# Designing a minibinder against an acyl-CoA thioesterase

The target is an acyl-CoA thioesterase from the FCB group, or possibly one domain of it.

Target sequence: MRQGESRFRVRYVESDQMGVVHHSNYIIWFEQGRTDYMREIGVDYADVEREGIFLPVAELHIRYGAPARYGDEVRVLTRVERVQSRAVTFAYEVFRADSDELLASGYTRLVAMDASGVARRLPDSIIARFADVAHAPAS

Starting binder sequence: MKKTKVLEFPPKDKKEEDIKKFIDEEKKEIEELFGKSERAKAALEQLKVAIEIFAKFGLGNLIILEQDEDDVITLKARAIQ

Folding the sequences together gives this model.
């Protein structure tokens, strides 16, 4: 499973006076897509946290191409870009479902930390699961 | 011509109202630089969410907003100590 796909509909509550809300909530969609995909590959946040490991975002990059609008359905494609001993990087693409227009793209780097905020190694089993999908050949 | 805005939101002890005030204070300069287009409005919302993500962990962040000649906006954010 080289990538995950999540679908979201832009909701009215996501609109505000800045006009962006029914246009974009891409960073939240990145997080939701990441969470969905991690579960699909057998890496649940709750299980990681039970071992005292937390995965805060340490780096965020987003390239905003076009706004989403109220009533749009969007497809969020999520993949593991790379995994390191203490970090994992996810990449994202957001498309308008009906037109396949690219609305945004980007990545997040998550760093494994303990409760004291000290960087820690990811468990070997977690690294292996991320590595399996990061190295999966295109087919 | 590429347009760039660099922002720093300091770490720790920031409340939701401090984030809103920071964004309100930056709004005029962002709109002057990028215009009041839908893209600039989207960038302002993304700025708020980026700050909130790092604030959950008591982290500040360095944020770079860029707009290229095709009106594409890029947001880059990094945690700072």
């Amino acid at each position: 499973m080289r990538q995950g796909e999540s679908r979201f509909r832009v909701r009215y509550v996501e609109s505000d006076q800045m006009g962006v809300v029914h246009h974009s909530n891409y960073i939240i969609w990145f997080e939701q897509g990441r969470t969905d995909y991690m579960r699909e590959i057998g890496v649940d946040y709750a299980d990681v946290e039970r071992e005292g490991i937390f995965l805060p975002v340490a780096e965020l990059h987003i390239r905003y191409g076009a706004p989403a609008r109220y009533g749009d359905e969007v497809r969020v494609l999520t993949r593991v870009e790379r995994v390191q001993s203490r970090a994992v990087t996810f990449a994202y693409e957001v498309f308008r479902a009906d037109s396949d227009e690219l609305l945004a793209s980007g990545y997040t780097r998550l760093v494994a930390m303990d409760a004291s905020g000290v960087a820690r190694r990811l468990p070997d089993s977690i690294i292996a699961r991320f590595a399996d999908v990061a190295h999966a050949p295109a087919s | 011509m590429k347009k760039t805005k660099v922002l720093e939101f300091p770490p720790k002890d920031k409340k939701e109202e401090d984030i809103k005030k920071f964004i309100d204070e930056e709004k005029k300069e962002i709109e002057e630089l990028f215009g009041k287009s839908e893209r600039a409005k989207a960038a302002l919302e993304q700025l708020k969410v980026a700050i909130e993500i790092f604030a959950k962990f008591g982290l500040g962040n360095l944020i770079i907003l860029e707009q290229d000649e095709d009106d594409v906006i890029t947001l880059k954010a990094r945690a700072i100590q």

Every structure and binding outcome here is a computed prediction, and none has been measured.

## The paired strands

The first step combines L75F, R78Q and A79V in the binder's third strand. Leu75 packs against the target's Leu60 and Ile62, Arg78 forms a salt bridge with its Glu59, and Ala79 rests on its Ala58. Leu75 and Ala79 also pair with the target's backbone. In silico, the trio should lower affinity sharply. No reliable pose emerges to show which change is responsible, and the starting design remains the parent sequence.

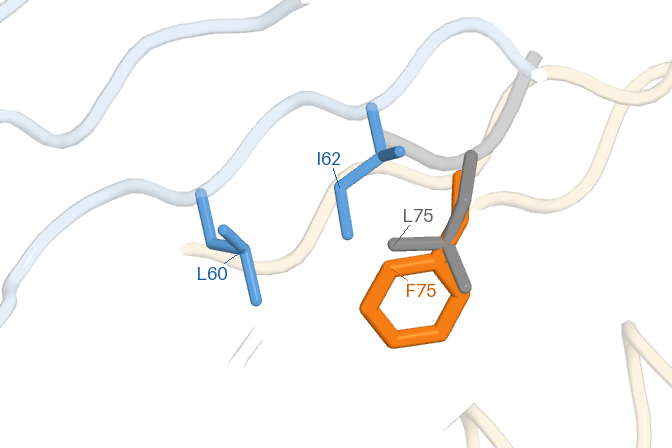
Close-up of L75F by the target's Leu60 and Ile62, with the old side chain gray, the new one orange and target residues blue. Dashes in these pictures mark polar contacts in a single prediction; the text counts only contacts that most of the models share.

Next comes L75F alone, replacing the leucine that lies on the target's Leu60 and Ile62. The binder bearing it is predicted to engage the target far less tightly than the parent sequence does, so it is dropped. Again the pose is uncertain. Phenylalanine is hydrophobic too, so the trouble is probably fitting a broad, rigid ring where a leucine sat.

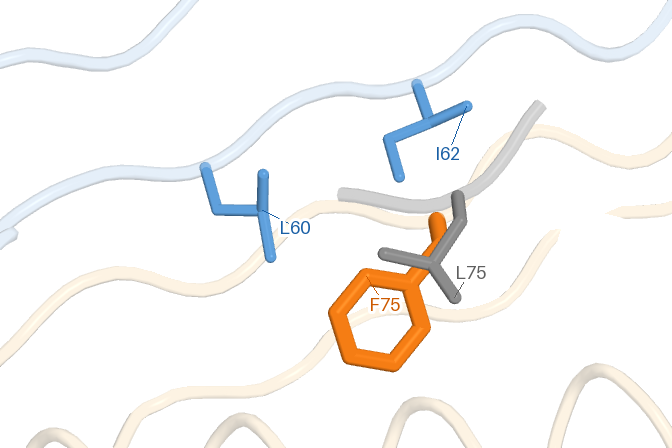
L75F with the target's Leu60 and Ile62.

## Helix 2 and the surface around the target's Tyr64

Q46D alters the binder's second helix, where Gln46 leans on the target's Ile27 and Tyr64. The predicted outcome, against the parent sequence, is a large gain, and Q46D is carried forward.

Asp46 nestles among the target's Asn25, Tyr26, Ile27, Ile62 and Tyr64, hydrogen bonding to Tyr64 and to the backbone of Tyr26 and Ile27. Those last residues begin a helix, where exposed amides and a partial positive charge typically welcome a carboxylate, so I read this as the binder capping a target helix. The binder's Arg39 and Glu45 also gain hydrogen bonds, to the target's Tyr64 and Asn25 respectively. Meanwhile the binder's Glu38 loses a salt bridge to the target's Arg69, and its Leu75 leaves the target's Leu60 and Ile62 for Tyr64.

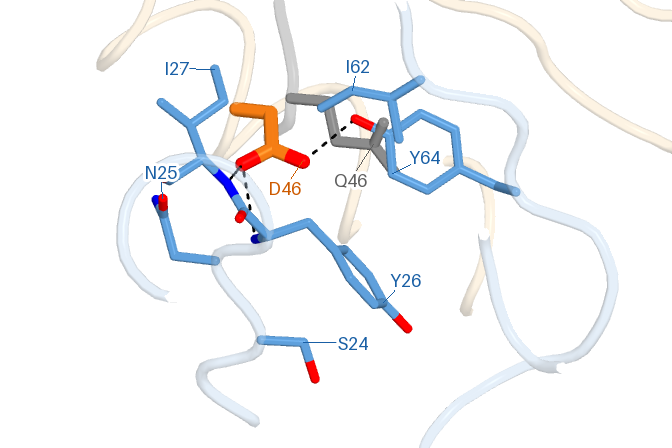
Q46D among the target's Asn25, Tyr26, Ile27, Ile62 and Tyr64.

D46V puts valine in place of the aspartate bonded to the target's Tyr26, Ile27 and Tyr64. It is expected to lower affinity greatly and is not kept. The binder has no dependable placement, which is understandable if the cap matters, since a valine side chain offers neither charge nor hydrogen bonds.

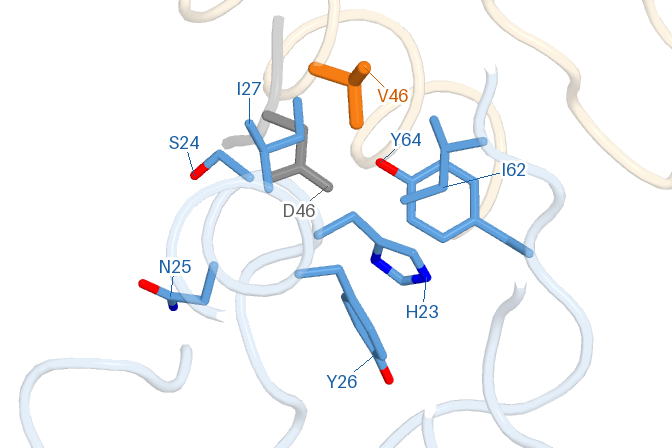
D46V near the target's Asn25, Tyr26, Ile27 and Tyr64.

The following step joins A42S, A43W and L75F. All three original residues touch the target's Tyr64, and Ala42 also meets its Tyr26. Judged against the parent sequence, this variant's modelled hold is much looser, and it is set aside. Ser42 now touches the target's Pro67, Trp43 lies on its Tyr64, and Phe75 reaches its Leu60 and Ile62, while the binder's Arg39 loses its bond to the target's Tyr64 backbone. Added bulk may displace the helix, though L75F was costly alone and the alanine changes cannot be judged separately.

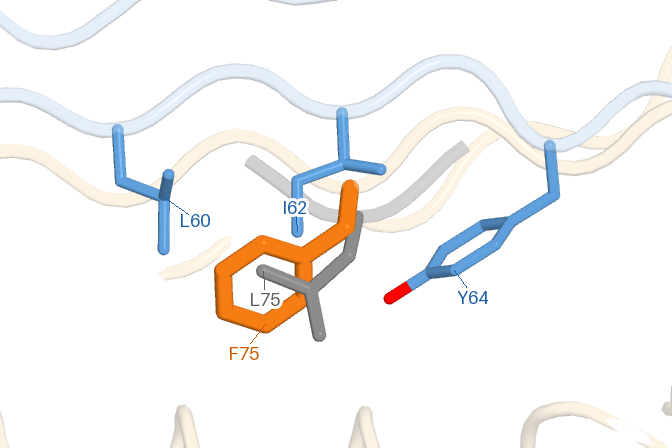
L75F beside the target's Leu60, Ile62 and Tyr64.

## Along the target's strand and its flanking loops

R39F, L75I and K76S come together. The binder's Arg39 bonds to the backbone of the target's Tyr64 and Gly65, while Leu75 and Lys76 lie on the target's Tyr64 and His61 respectively. In silico, these changes should lower affinity, so the parent sequence stays. Phe39 spreads across the target from Tyr64 to Pro67 but makes no hydrogen bonds, Ile75 keeps the leucine's contacts, and Ser76 bonds to the target's His61. The lost arginine bonds or the altered branching at position 75 could each be responsible.

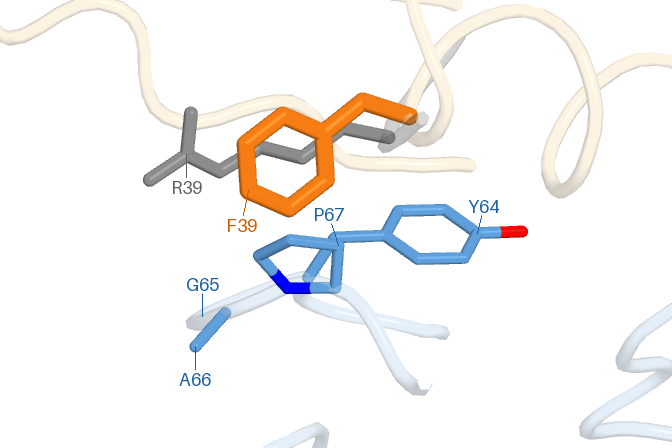
R39F along the target's Tyr64, Gly65, Ala66 and Pro67.

T74D replaces a binder threonine that rests on the target's His61. The binder bearing it is predicted to engage the target about as tightly as the parent sequence does, and it is not adopted. Asp74 hydrogen bonds to the target's His61 and forms a salt bridge with its Arg63, as does the binder's Asp68. Such pairs may earn little more than the cost of shedding their water.

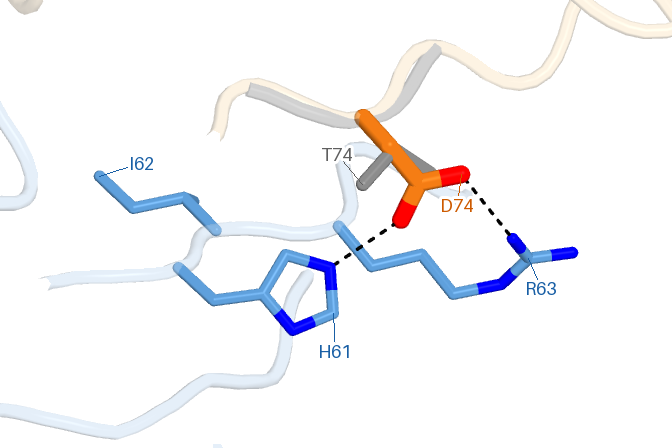
T74D with the target's His61 and Arg63.

L75V shortens the binder leucine that touches the target's Tyr64 and pairs with its Ile62 backbone. The computed outcome relative to the parent sequence is a loss, and leucine stays. Valine keeps both interactions, so the contacts do not explain it. With phenylalanine also unfavorable, I suspect a fairly exact requirement for size and shape.

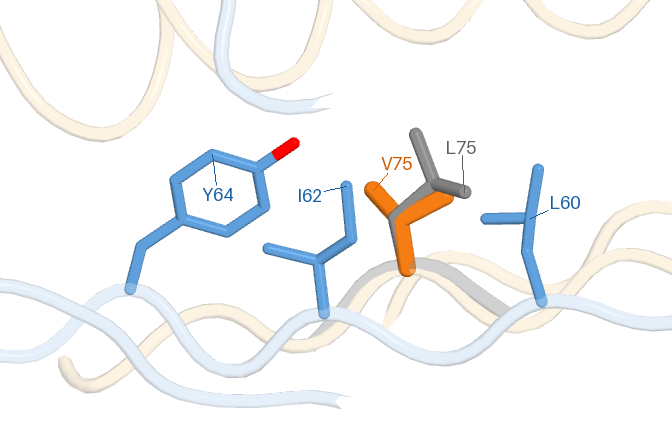
L75V near the target's Leu60, Ile62 and Tyr64.

In E45I, the residue replaced is a binder glutamate whose backbone bonds to the target's Asn25. The change is expected to leave affinity roughly intact and is not carried forward. Ile45 only grazes the target's His22, Ser24 and Asn25, and the hydrogen bond disappears, suggesting that neither that bond nor the charge contributes much.

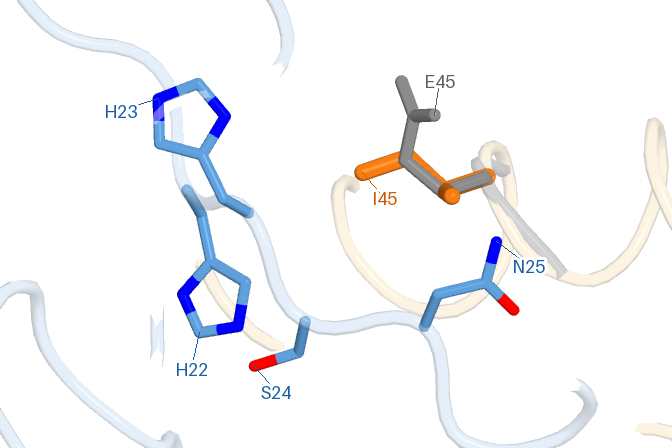
E45I by the target's loop from His22 to Asn25.

## Where the binder's helix and strand meet the target

D46K, T74F and L75G replace the binder's capping aspartate, the threonine on the target's His61 and the leucine on its Tyr64. Against the parent sequence, the predicted hold is far looser, and all three are discarded. No convincing pose forms. Lysine brings positive charge to a site that seems to prefer negative, and glycine removes a packing side chain, but their shares cannot be separated.

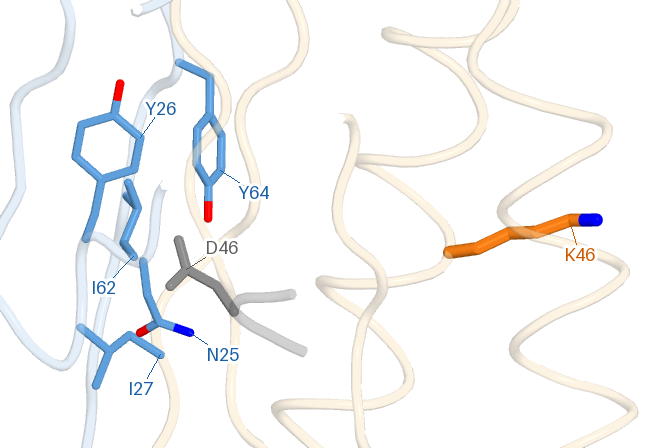
D46K, with the variant laid onto the earlier design's pose, near the target's Tyr26, Ile27 and Tyr64.

D46N swaps the carboxylate bonded to the target's Tyr26, Ile27 and Tyr64 for an amide of nearly the same shape. In silico, it should lower affinity steeply, and aspartate is retained. Asn46 still hydrogen bonds to all of those partners, giving up only its packing against the target's Tyr26. This is the best evidence that the charge itself matters: a neutral group can draw the same bonds, but presumably makes them weaker.

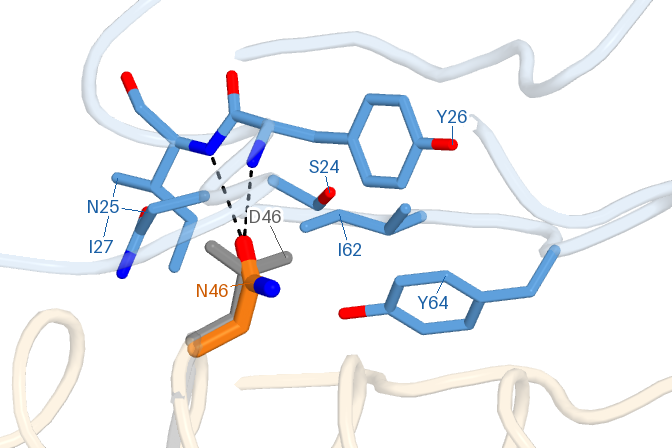
D46N among the target's Asn25, Tyr26, Ile27 and Tyr64.

R39S, V49Q and R78K follow. The binder's Arg39 bonds to the target's Tyr64 and Gly65, Val49 covers the target's Asn25, Ile27 and Ile28, and Arg78 touches its Glu59. The binder bearing these changes is modelled to engage about as tightly as the parent sequence, which stays in place. Ser39 keeps the bond to the target's Gly65 backbone, Gln49 still covers both isoleucines, and Lys78 hardly reaches the target. Unless opposing effects cancel, these positions have some latitude.

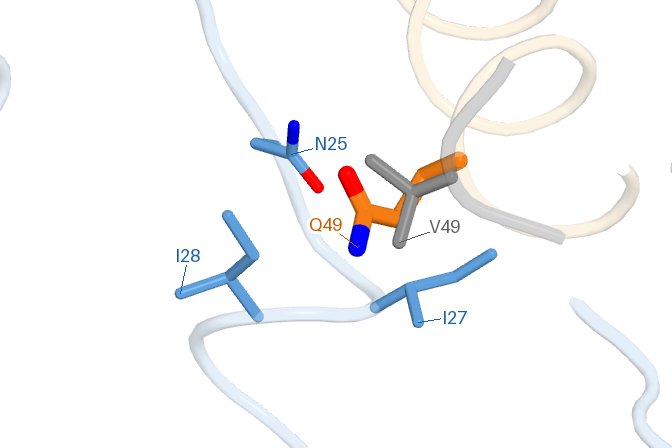
V49Q over the target's Asn25, Ile27 and Ile28.

Another step combines A42Q, D46L and V72P. The binder's Ala42 touches the target's Tyr26 and Tyr64, Asp46 caps the target helix, and Val72 lies on the target's Arg63. The predicted outcome against the parent sequence is a heavy loss, so none is kept. Leu46 packs against the target's Ile27, Leu60 and Ile62 without hydrogen bonds, Gln42 meets the target's His23 and Tyr64, and Pro72 makes no lasting contact. Losing the cap is the likeliest cause, although proline may also disturb the strand.

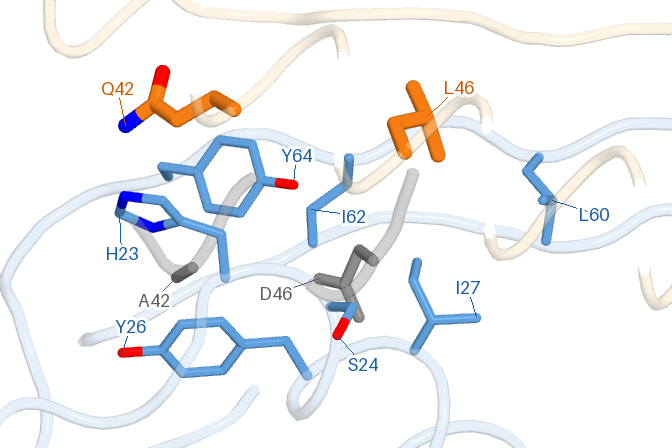
D46L and A42Q near the target's His23, Ile27, Leu60, Ile62 and Tyr64.

E38Q, D46Y and A79G alter the binder's glutamate on the target's Pro67, its capping aspartate, and its alanine paired with the target's Ala58. Together they are expected to lower affinity severely and are rejected. There is no trustworthy pose to inspect. A bulky, neutral tyrosine seems a poor substitute for the carboxylate, though the other changes may contribute.

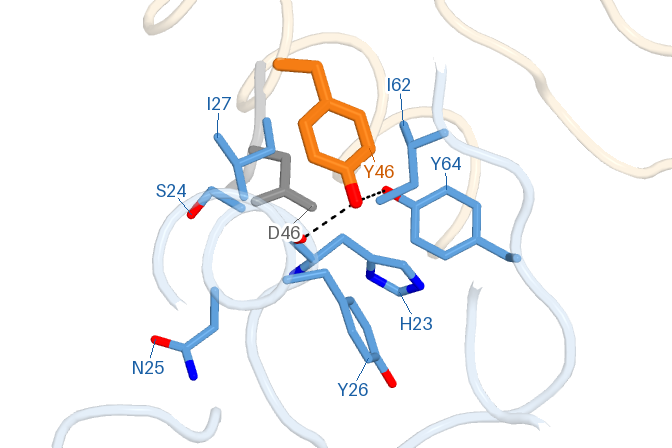
D46Y near the target's Asn25, Tyr26, Ile27 and Tyr64.

## The target's hydrophobic surface from Pro56 to Tyr64

E45A, I53M and I73V arrive together. The binder's Glu45 bonds through its backbone to the target's Asn25, Ile53 only brushes the target's Ile27 and Val57, and Ile73 packs and pairs with the target's Tyr64. Compared with the parent sequence, the modelled hold is firmer, and all three changes are carried forward.

Ala45 and Val73 preserve the old interactions, while Met53 settles onto the target's Val57 and Leu60. The binder's Leu75 regains the target's Leu60, although Asp46 and Thr74 lose contact with the target's Ile62 and His61. Methionine's longer, flexible side chain plausibly fills this hydrophobic patch better, but no variant isolates it.

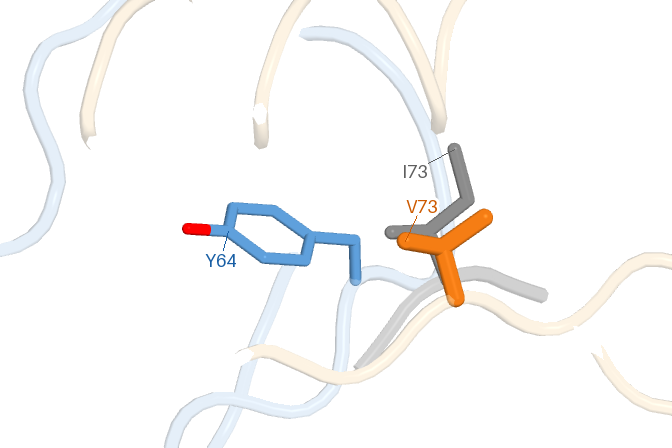
I73V against the target's Tyr64.

Then come L59F, V73A and K76N. The binder's Leu59, in a loop, skims the target's Pro56, while Val73 and Lys76 rest on the target's Tyr64 and His61. In silico, the combination should lower affinity, and it is left behind. Phe59 reaches the target's Pro56 and Met113, Asn76 bonds to its His61, and Ala73 still meets its Tyr64. The contacts give no clear cause, though alanine may cover the tyrosine ring too thinly.

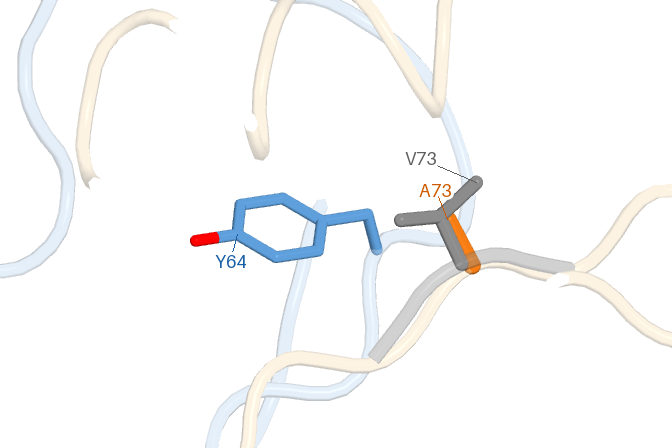
V73A against the target's Tyr64.

D46V, A50L and F57V change the binder's aspartate bonded to the target's Tyr26 and Tyr64, an alanine just within reach of the target's Ile27 and Leu60, and the phenylalanine on its Pro56. This binder is predicted to engage far less tightly than the parent sequence does, and it is not kept. Leu50 packs against the target's Ile27 and Leu60, but Val46 makes no hydrogen bonds, Val57 scarcely reaches the target's Pro56, and the binder's Leu75 loses its packing. D46V was very costly alone, and the new hydrophobic contacts apparently cannot make up for it.

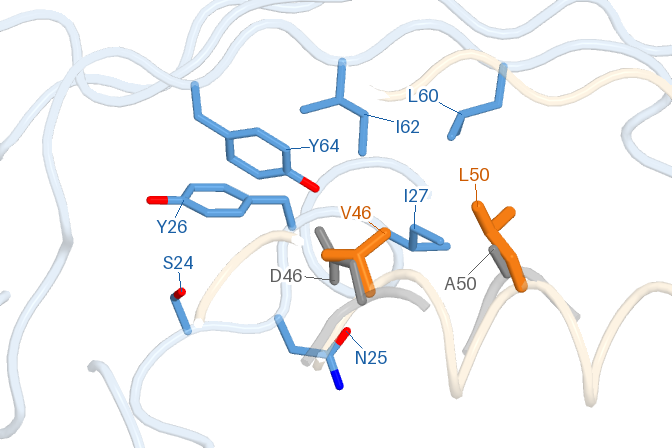
D46V and A50L near the target's Tyr26, Ile27, Leu60, Ile62 and Tyr64.

## What this target wants

The best design carries E45A, Q46D, I53M and I73V. It is predicted to bind far better than the start, with a confidently modelled interface.

Final binder sequence: MKKTKVLEFPPKDKKEEDIKKFIDEEKKEIEELFGKSERAKAALADLKVAIEMFAKFGLGNLIILEQDEDDVVTLKARAIQ

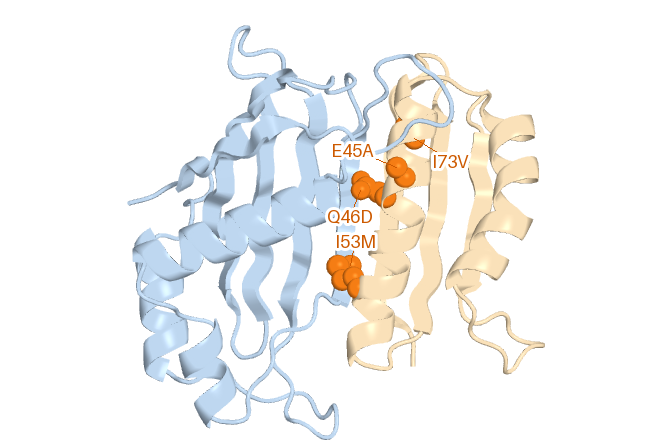
The final complex, with the target pale blue, the binder pale orange and side chains that differ from the start as orange spheres.

Above all, the predictions favor aspartate at binder position 46, facing the start of the target's helix at Tyr26 and bonding to its Tyr64. Glutamine, asparagine and valine all fare much worse there, as do combinations containing lysine, leucine or tyrosine.

The favored design also pairs the backbones of binder residues 73, 75, 77 and 79 with the target's Tyr64, Ile62, Leu60 and Ala58. Position 75 prefers leucine to either phenylalanine or valine. Hydrophobic side chains complete the surface, with the binder's Met53 on the target's Val57 and Leu60, its Phe57 on Pro56, and its Val73, Ala42 and Ala43 around Tyr64, though none of these is tested alone.

Binder positions 45 and 74 look tolerant, as perhaps do 49 and 78, and position 39 may need only a side chain that can bond to the target's Gly65 backbone. Extra salt bridges to the target's Arg63 bring no predicted benefit. The predictions argue most strongly against resizing the binder's Leu75 or trading the charge of its Asp46 for more hydrophobic contact.